An asparagine in a surface loop marks this site on the 30S ribosomal protein S8 from Nanoarchaeota. Around it lie a pair of glycines, a nonpolar patch of proline and valine, and several charged side chains.

Target: MVDIINDFFSHATNCINVGKREVEFNYYNKLLLNILEKLKEYKFVEEYKTEGKKIIARFSEYFNFGKAIHPRYPVSYKELEKYEKRYLPASGFGILLVSTNKGIKTNEECKREKIGGVLVAVVY

Starting nanobody: EVQLVESGGGVVQPGGSLRLSCVASRITLSNRNIAWYRQTPGNQRDWLATILGNGEIYYADSVKGRFTVSRDNAKNTVYLQMNSLRPEDTALYYCRDISDDYWGQGTLVTVSS

Folding the sequences together gives this model.
Amino acid sequence: MVDIINDFFSHATNCINVGKREVEFNYYNKLLLNILEKLKEYKFVEEYKTEGKKIIARFSEYFNFGKAIHPRYPVSYKELEKYEKRYLPASGFGILLVSTNKGIKTNEECKREKIGGVLVAVVY
Amino acid sequence: EVQLVESGGGVVQPGGSLRLSCVASRITLSNRNIAWYRQTPGNQRDWLATILGNGEIYYADSVKGRFTVSRDNAKNTVYLQMNSLRPEDTALYYCRDISDDYWGQGTLVTVSS
């Protein structure tokens, strides 16, 4: 099955690597839109919009890398440190994105709110 | 005080179906993130499926297409519908409240070869 989240982040990373911060992508789903809204909140994305089936996102200089996490493992907030060590390059650097019953949350939000969900992506 | 209770396990022939139930005492499941796991003797628990309180559903590749998770809020119950059962599906099946890390005691499923 096509992984829209990973395809988007691969495309975005390729764009950033050639100095292009405005990224167009021809497919999206609700999960991707929810991820982008959280990335905007965390200043990885300056703005994004949809035009039909296309998404246009402008990434800030804080964005270096994004990747989908597979499989979508369920995680308690108590388990997040294990995944932080596995996926993040350094303590306190970057975020894990978790799909929860209250929307997309970061690893730190999940720990503060004591909520779990499924791991969906890493961004730093 | 909080208890999750699985039921619906039993003995079934290969190719058969079972529906497992997960019911909670003293909490409602309607907004909770619930996952199903299974365990064979001497092994760690394997994740099978997750239903989030917002209705999003995720499956492990090993059961995708054969197992379906659902929620019935009126009955305060989360279900695991298991179809096309194989001898390899023989295990003790657990439900888990992911956020608060509550586990049930498990229900045994045996698929005779």
């Amino acid at each position: 099955m096509v992984d829209i989240i990973n395809d988007f982040f691969s495309h975005a990373t390729n764009c950033i690597n050639v100095g292009k911060r405005e990224v167009e992508f021809n497919y999206y789903n609700k999960l991707l839109l929810n991820i982008l809204e959280k990335l905007k909140e965390y200043k990885f994305v300056e703005e994004y919009k949809t035009e039909g089936k296309k998404i246009i996102a402008r990434f800030s200089e804080y964005f270096n890398f994004g990747k989908a996490i597979h499989p979508r493992y369920p995680v308690s907030y108590k388990e997040l440190e294990k995944y932080e060590k596995r996926y993040l390059p350094a303590s306190g650097f970057g975020i894990l994105l978790v799909s929860t019953n209250k929307g997309i949350k970061t690893n730190e939000e999940c720990k503060r709110e004591k909520i779990g969900g499924v791991l969906v992506a890493v961004v730093y | 005080e909080v208890q999750l209770v699985e039921s619906g396990g039993g003995v079934v022939q290969p190719g058969g179906s079972l529906r497992l139930s997960c019911v909670a005492s003293r909490i409602t499941l309607s907004n909770r993130n619930i996952a199903w796991y299974r365990q064979t003797p001497g092994n760690q628990r394997d994740w099978l499926a997750t239903i989030l309180g917002n209705g999003e559903i995720y499956y492990a590749d090993s059961v995708k297409g054969r197992f379906t998770v659902s929620r019935d809020n009126a009955k305060n119950t989360v279900y695991l519908q298991m179809n096309s059962l194989r001898p390899e599906d023989t295990a003790l099946y657990y439900c888990r409240d992911i956020s608060d890390d509550y586990w049930g005691q498990g229900t045994l499923v045996t698929v005779s070869s």

Every structure and outcome here is a computed prediction, untested by experiment. Numbering runs sequentially along each chain, without an antibody scheme.

At the start, binder Asn31, Asn33 and Asn54 gather around that asparagine, target Asn101. Binder Ala35, Trp47 and Ile98 rest against target Pro74, while binder Arg96 pairs with target Glu79. Each mutant is made from the best design so far, the incumbent, and all edits are in the binder.

Q: How does Leu29→Phe + Thr50→Gln compare with the starting design?

A: It ranks far lower. Binder Leu29, in CDR1, has no steady target contact, while Thr50, in CDR2, leans on target Val118. The mutant cannot be placed reliably on the target, so there are no new contacts to show which edit is responsible.

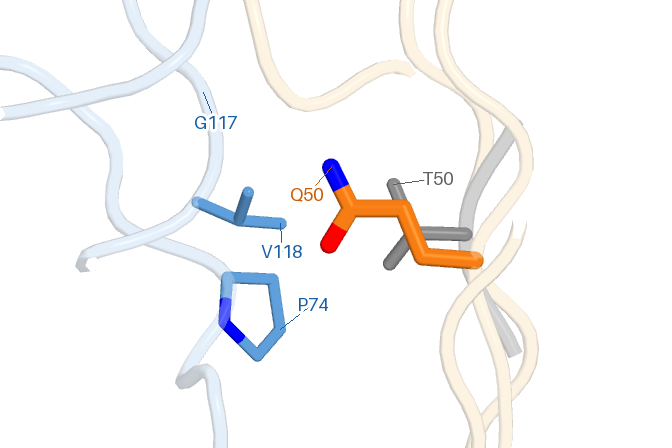
Thr50→Gln is shown with the old side chain in gray, the new one in orange, and target Pro74, Gly117 and Val118 in blue. The close-ups each come from a single predicted structure, whose polar contacts are dashed; the text counts only contacts that most of the models share.

Q: What comes of Asn33→Tyr + Asn54→Asp?

A: The pair is computed to be favorable, and this mutant becomes the incumbent. In CDR1, Asn33 hydrogen-bonds to target Asn101 and the Gly116 backbone. Tyrosine instead spreads across target Ser99, Thr100, Asn101, Gly117 and Val118, hydrogen-bonding to that serine and the Thr100 backbone. In CDR2, Asp54 gives up the asparagine's contacts with target Thr100 and Asn101.

Elsewhere, some CDR2 packing disappears, but binder Ser99 gains a backbone-to-backbone hydrogen bond with target Gly116, and binder Asp101 a salt bridge with target Lys78. A flat ring with a polar tip plausibly suits this stretch of accessible backbone, though neither edit is tested alone.

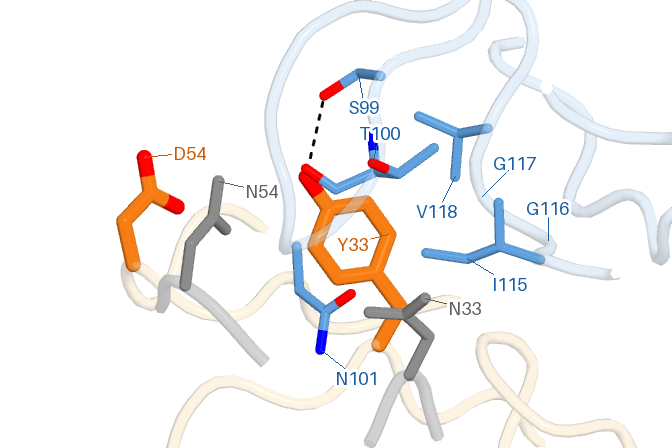
Asn33→Tyr + Asn54→Asp appears with target Ser99 to Asn101 and Ile115 to Val118.

Q: Where does Tyr58→Gln + Arg96→Tyr rank?

A: It ranks lower than the incumbent. In CDR2, Gln58 still lies against target Arg72. In CDR3, however, the salt bridge from Arg96 to target Glu79 gives way to a tyrosine that only grazes target Ser76, and binder Ala35 leaves target Pro74. Losing the charge pair is a likely cost, although the edits are not separated.

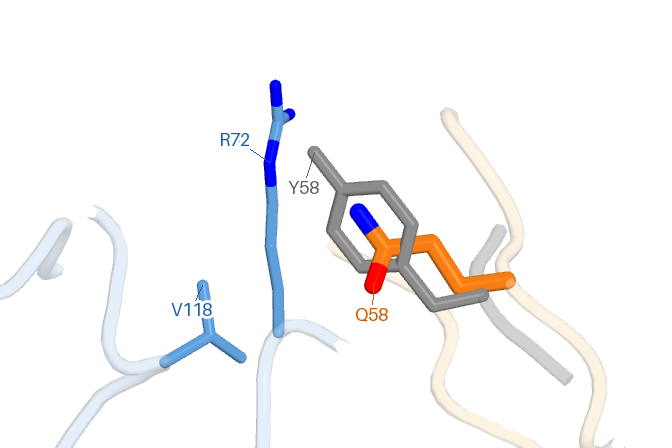
Tyr58→Gln is drawn beside target Arg72 and Val118.

Q: What is the effect of Tyr33→Val + Leu52→Tyr?

A: It is computed to be strongly unfavorable, and no dependable complex emerges. Valine lacks the reach and hydroxyl that binder Tyr33 uses around target Thr100. In CDR2, tyrosine might crowd the spot where Leu52 meets target Val118. Either could matter.

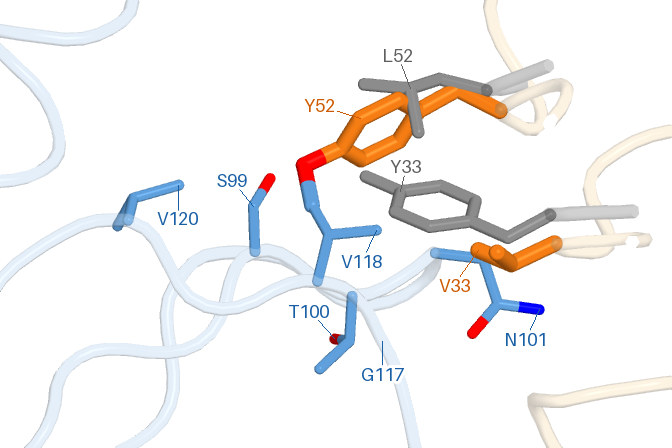
Tyr33→Val + Leu52→Tyr is shown near target Ser99 to Asn101, Val118 and Val120.

Q: How does Tyr33→Trp + Ser99→Ala fare?

A: This mutant ranks lower. Tryptophan covers the same target residues as tyrosine but makes no hydrogen bonds to target Ser99 or Thr100. In CDR3, Ala99 keeps the backbone bond to target Gly116, which needs no particular side chain. Binder Leu52 and Ile98 lose their packing against target Val118 and Gly116, respectively. The cost cannot be assigned to one edit.

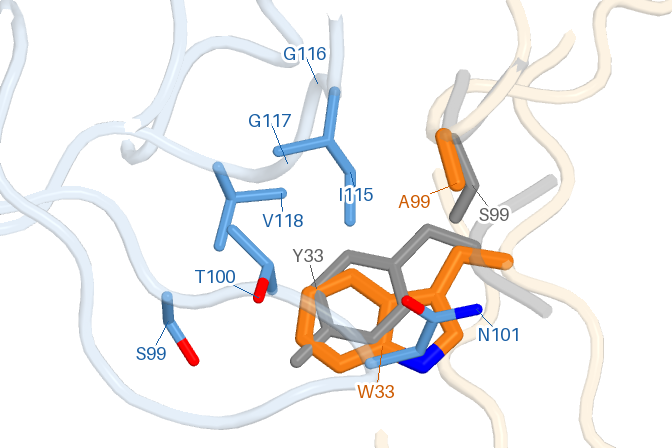
Tyr33→Trp + Ser99→Ala appears among target Ser99 to Asn101 and Ile115 to Val118.

Q: What about Arg32→Ile + Tyr33→Trp?

A: It ranks about level, and the incumbent stays. Binder Arg32 only brushes target Asn101, and isoleucine makes no lasting contact. Binder Trp33 again keeps the ring's packing without its hydrogen bonds. This suggests that aromatic coverage matters more than those bonds, and that alanine may contribute to the previous mutant's drop, unless isoleucine compensates here.

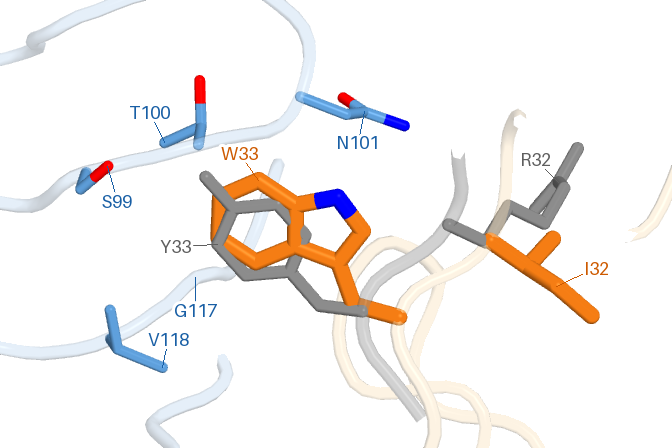
Arg32→Ile + Tyr33→Trp is drawn with target Ser99 to Asn101, Gly117 and Val118.

Q: What happens with Ala35→Val + Tyr58→Phe?

A: The pair is computed to be roughly neutral and is not kept. Binder Val35 meets target Pro74 as alanine does, and binder Phe58 stays against target Arg72, so the tyrosine hydroxyl seems dispensable. Binder Ile98 trades contact with target Gly116 for Val75 and Ser76.

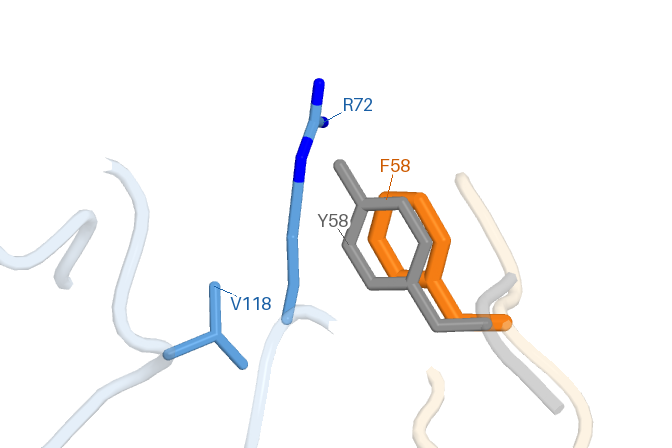
Tyr58→Phe is shown next to target Arg72 and Val118.

Q: How does Ala35→Trp + Tyr58→Glu + Ser99→Val compare?

A: It ranks far lower, with no trustworthy placement on the target. The edits put a bulky ring where a methyl group meets target Pro74, an acid where a ring meets target Arg72, and a branched side chain at the backbone bond to target Gly116. Crowding is plausible but unconfirmed.

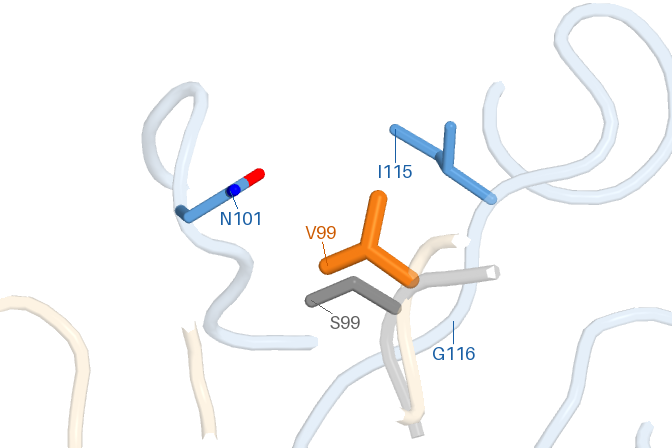
Ser99→Val appears beside target Asn101, Ile115 and Gly116.

Q: What follows from Arg32→Lys + Ala35→Tyr + Arg96→Pro?

A: The combination is computed to be highly unfavorable, and its binding geometry is unresolved. Lysine is a mild substitution at a marginal contact with target Asn101. Likelier causes are another large ring beside target Pro74, or the proline, which cannot pair with target Glu79 and may distort the base of CDR3.

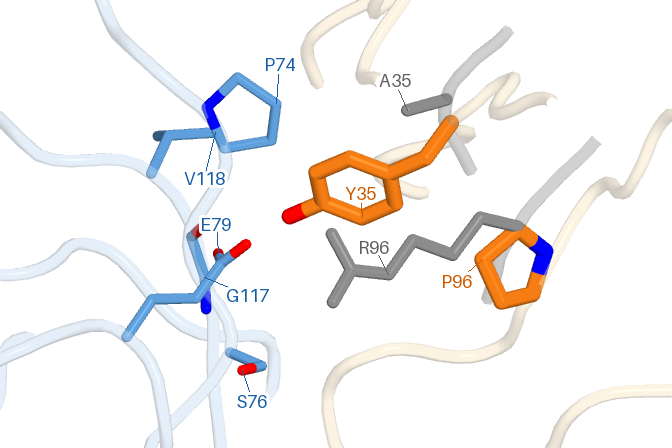
Ala35→Tyr + Arg96→Pro is drawn with target Pro74, Ser76, Glu79, Gly117 and Val118.

Q: Where does Asn31→Tyr + Ser99→Ile land?

A: Far lower in rank, without a convincing docked arrangement. In the incumbent, binder Asn31 only skims target Asn101, while binder Ser99 bonds to the target Gly116 backbone. Isoleucine, like valine, branches close to the main chain and may obstruct that approach, but both come with other edits.

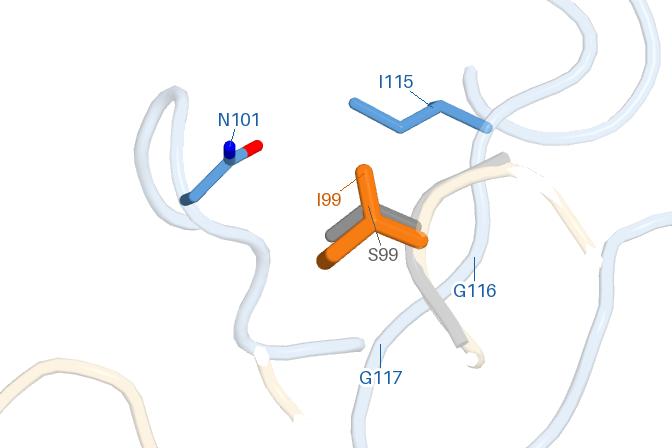
Ser99→Ile is shown against target Asn101 and Ile115 to Gly117.

Q: What is the result of Thr50→Gln + Tyr58→His + Ser99→Asn?

A: The mutant ranks higher, and all three edits carry forward. Binder Thr50 by now scarcely reaches the target, whereas the longer Gln50 lies against target Pro74 and hydrogen-bonds to the Arg72 backbone. Binder His58 preserves the packing against target Arg72. Binder Asn99 keeps the backbone bond to target Gly116, adds a side-chain bond to that backbone, and both touches and hydrogen-bonds to target Asn101.

These amides seem well suited to exposed backbone, perhaps outweighing the loss of binder Asp101's salt bridge and some packing by binder Ala35 and Ile98. Since Gln50 also occurs in the first mutant, that drop probably reflects its partner edit or the different background.

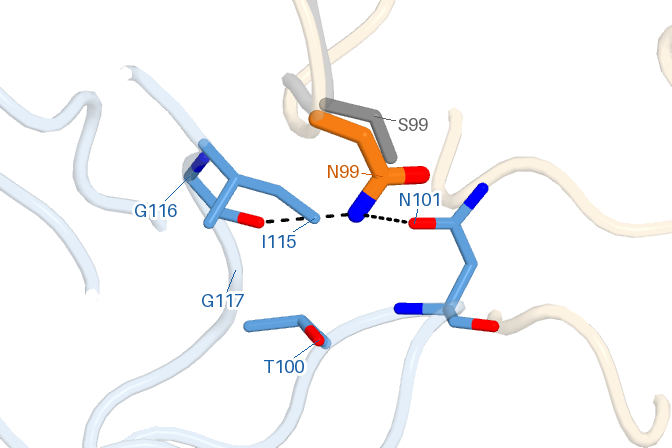
Ser99→Asn appears with target Thr100, Asn101 and Ile115 to Gly117.

Q: How does Arg32→Lys + Ile57→Glu fare?

A: It is computed to be favorable and becomes the incumbent. Binder Lys32 grazes target Asn101 just as arginine does, and position 57 in CDR2 has no steady target contact before or after. The salt bridge between binder Asp101 and target Lys78 returns, hinting at an indirect effect. The edited residues' own contacts do not explain the gain.

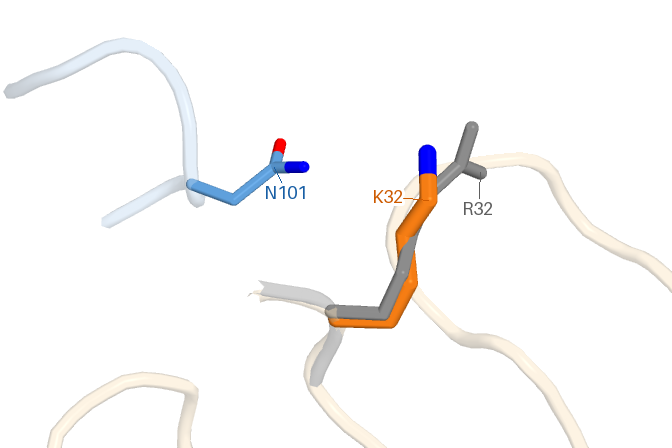
Arg32→Lys is drawn beside target Asn101.

Q: What does Tyr33→Glu + Arg96→Ala do?

A: The mutant ranks far lower and finds no reliable position. Glutamate puts a charge where the ring covers target Gly117, Val118 and their neighbors, and burying a charge is generally costly. Alanine cannot form the salt bridge to target Glu79. Both may contribute.

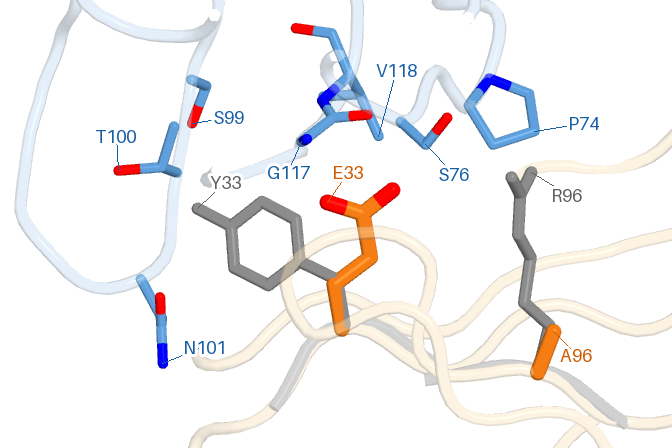
Tyr33→Glu + Arg96→Ala is laid onto the earlier design's pose, near target Pro74, Ser76, Ser99 to Asn101 and Val118.

Q: Where does Leu52→Thr + Asn99→Gln rank?

A: Much lower than the incumbent. The shorter Thr52 of the binder loses leucine's contact with target Val118. Binder Gln99 hydrogen-bonds to target Asn101 and keeps the main-chain bond to target Gly116, but lacks asparagine's side-chain bond to that backbone. Binder Asn31 also gains a backbone bond to target Asn101. Side-chain length may matter at either edited position.

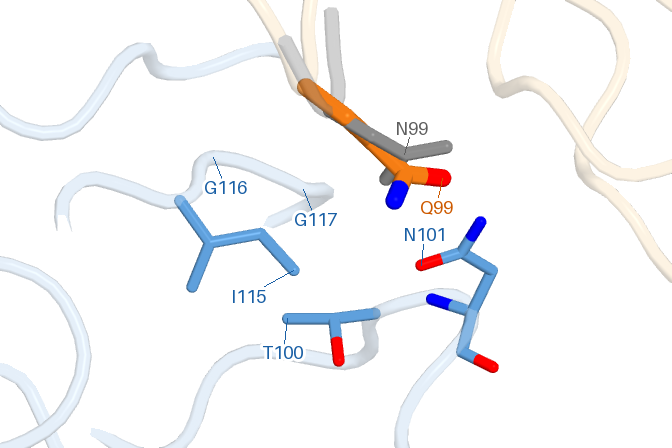
Asn99→Gln is shown with target Thr100, Asn101 and Ile115 to Gly117.

Q: What comes of Lys32→Asn + Tyr33→Pro?

A: These edits are computed to be very unfavorable, leaving the complex poorly defined. Binder Lys32 has little target contact to lose, so suspicion falls on proline, which removes the ring lying across target Ser99 to Asn101 and constrains the CDR1 backbone.

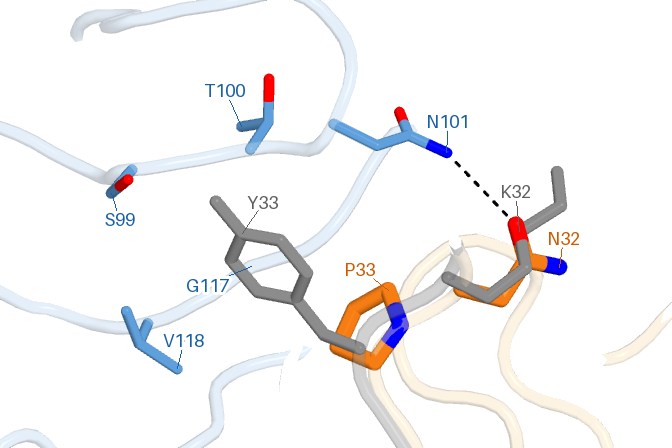
Lys32→Asn + Tyr33→Pro appears near target Ser99 to Asn101, Gly117 and Val118.

Q: How does Asn99→Ser + Asp101→His compare?

A: It ranks far lower. Binder Ser99 makes only glancing contacts where asparagine hydrogen-bonds to target Gly116. Binder His101 lies against target Ser76 and Lys78 but lacks the negative charge for a salt bridge. CDR3 thus loses polar links at both positions, which new packing between binder Ile98 and target Gly116 apparently cannot replace.

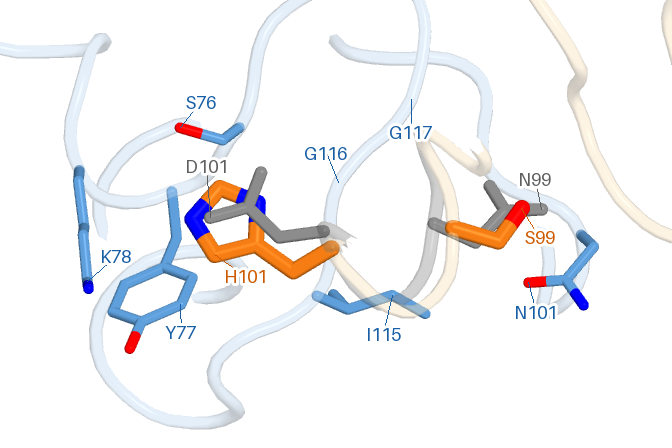
Asn99→Ser + Asp101→His is drawn with target Ser76 to Lys78, Asn101 and Ile115 to Gly117.

Q: What is the effect of Tyr33→Trp + Asp101→Ser?

A: The pair is computed to be strongly unfavorable. Tryptophan again retains tyrosine's packing without its hydrogen bonds. Binder Ser101 loses the salt bridge to target Lys78 and hardly reaches target Ser76. Because tryptophan is tolerated in an earlier mutant, the missing aspartate is the likelier cause, though the backgrounds differ.

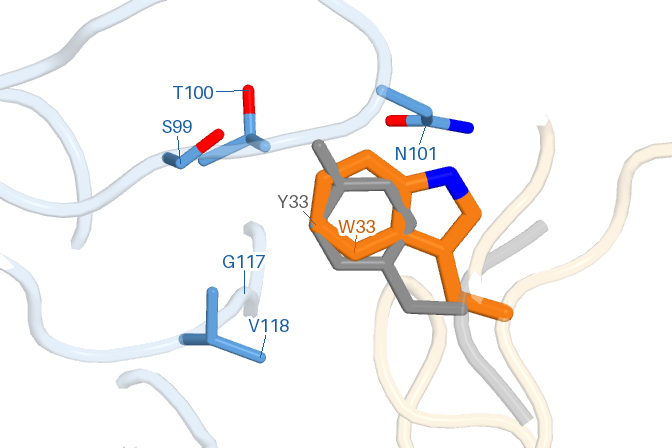
Tyr33→Trp is shown beside target Ser99 to Asn101, Gly117 and Val118.

Q: What happens with His58→Tyr + Asn99→Ser?

A: Restoring these starting residues ranks far lower. Binder Tyr58 keeps the contact with target Arg72 and even adds a hydrogen bond to it. Binder Ser99 retains only the main-chain bond to target Gly116, losing the side-chain bond and the packing against target Asn101. This points to the value of binder Asn99, although no mutant changes it alone.

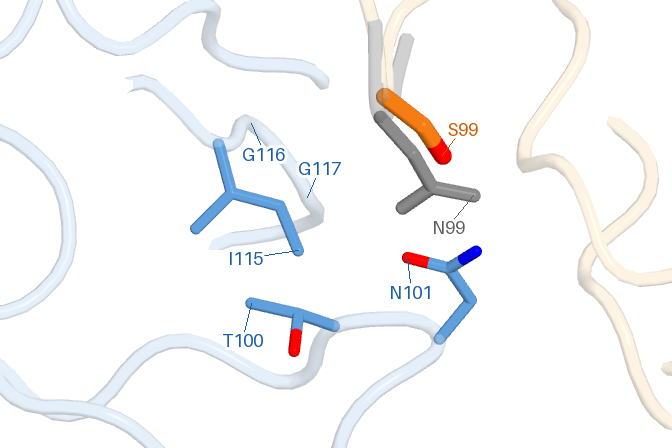
Asn99→Ser appears with target Thr100, Asn101 and Ile115 to Gly117.

The best design overall carries Arg32→Lys + Asn33→Tyr + Thr50→Gln + Asn54→Asp + Ile57→Glu + Tyr58→His + Ser99→Asn. It ranks far higher than the start, and its interface is predicted with confidence.

Final nanobody: EVQLVESGGGVVQPGGSLRLSCVASRITLSNKYIAWYRQTPGNQRDWLAQILGDGEEHYADSVKGRFTVSRDNAKNTVYLQMNSLRPEDTALYYCRDINDDYWGQGTLVTVSS

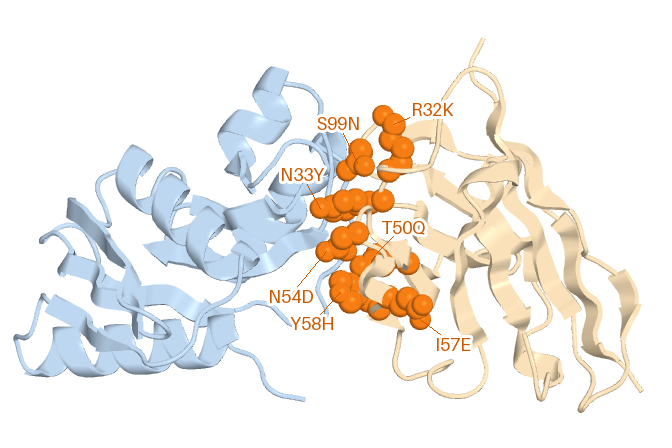
The whole final complex shows the target in pale blue and the binder in pale orange, with side chains that differ from the start as orange spheres.

Against this target, the predictions favor an aromatic ring at binder position 33, covering target Ser99 to Asn101, Gly117 and Val118. Tyrosine adds hydrogen bonds there, while tryptophan mutants at best draw level. They also favor amides that reach target backbone, with binder Asn99 at target Gly116 and binder Gln50 at target Arg72. The target's helical Glu79 and Lys78 are best met by opposite charges, binder Arg96 and Asp101.

Nonpolar support comes from binder Trp47 and Ile98 on target Pro74, and from binder Leu52 on target Val118. Target Arg72 takes a ring at binder position 58 and a salt bridge from binder Glu56.

With the caution that every edit is judged alongside others, the predictions disfavor replacing binder Tyr33 with valine, glutamate or proline, putting large rings at binder position 35, exchanging binder Asn99 for serine or glutamine, placing valine or isoleucine there, and removing the charge of binder Arg96 or Asp101.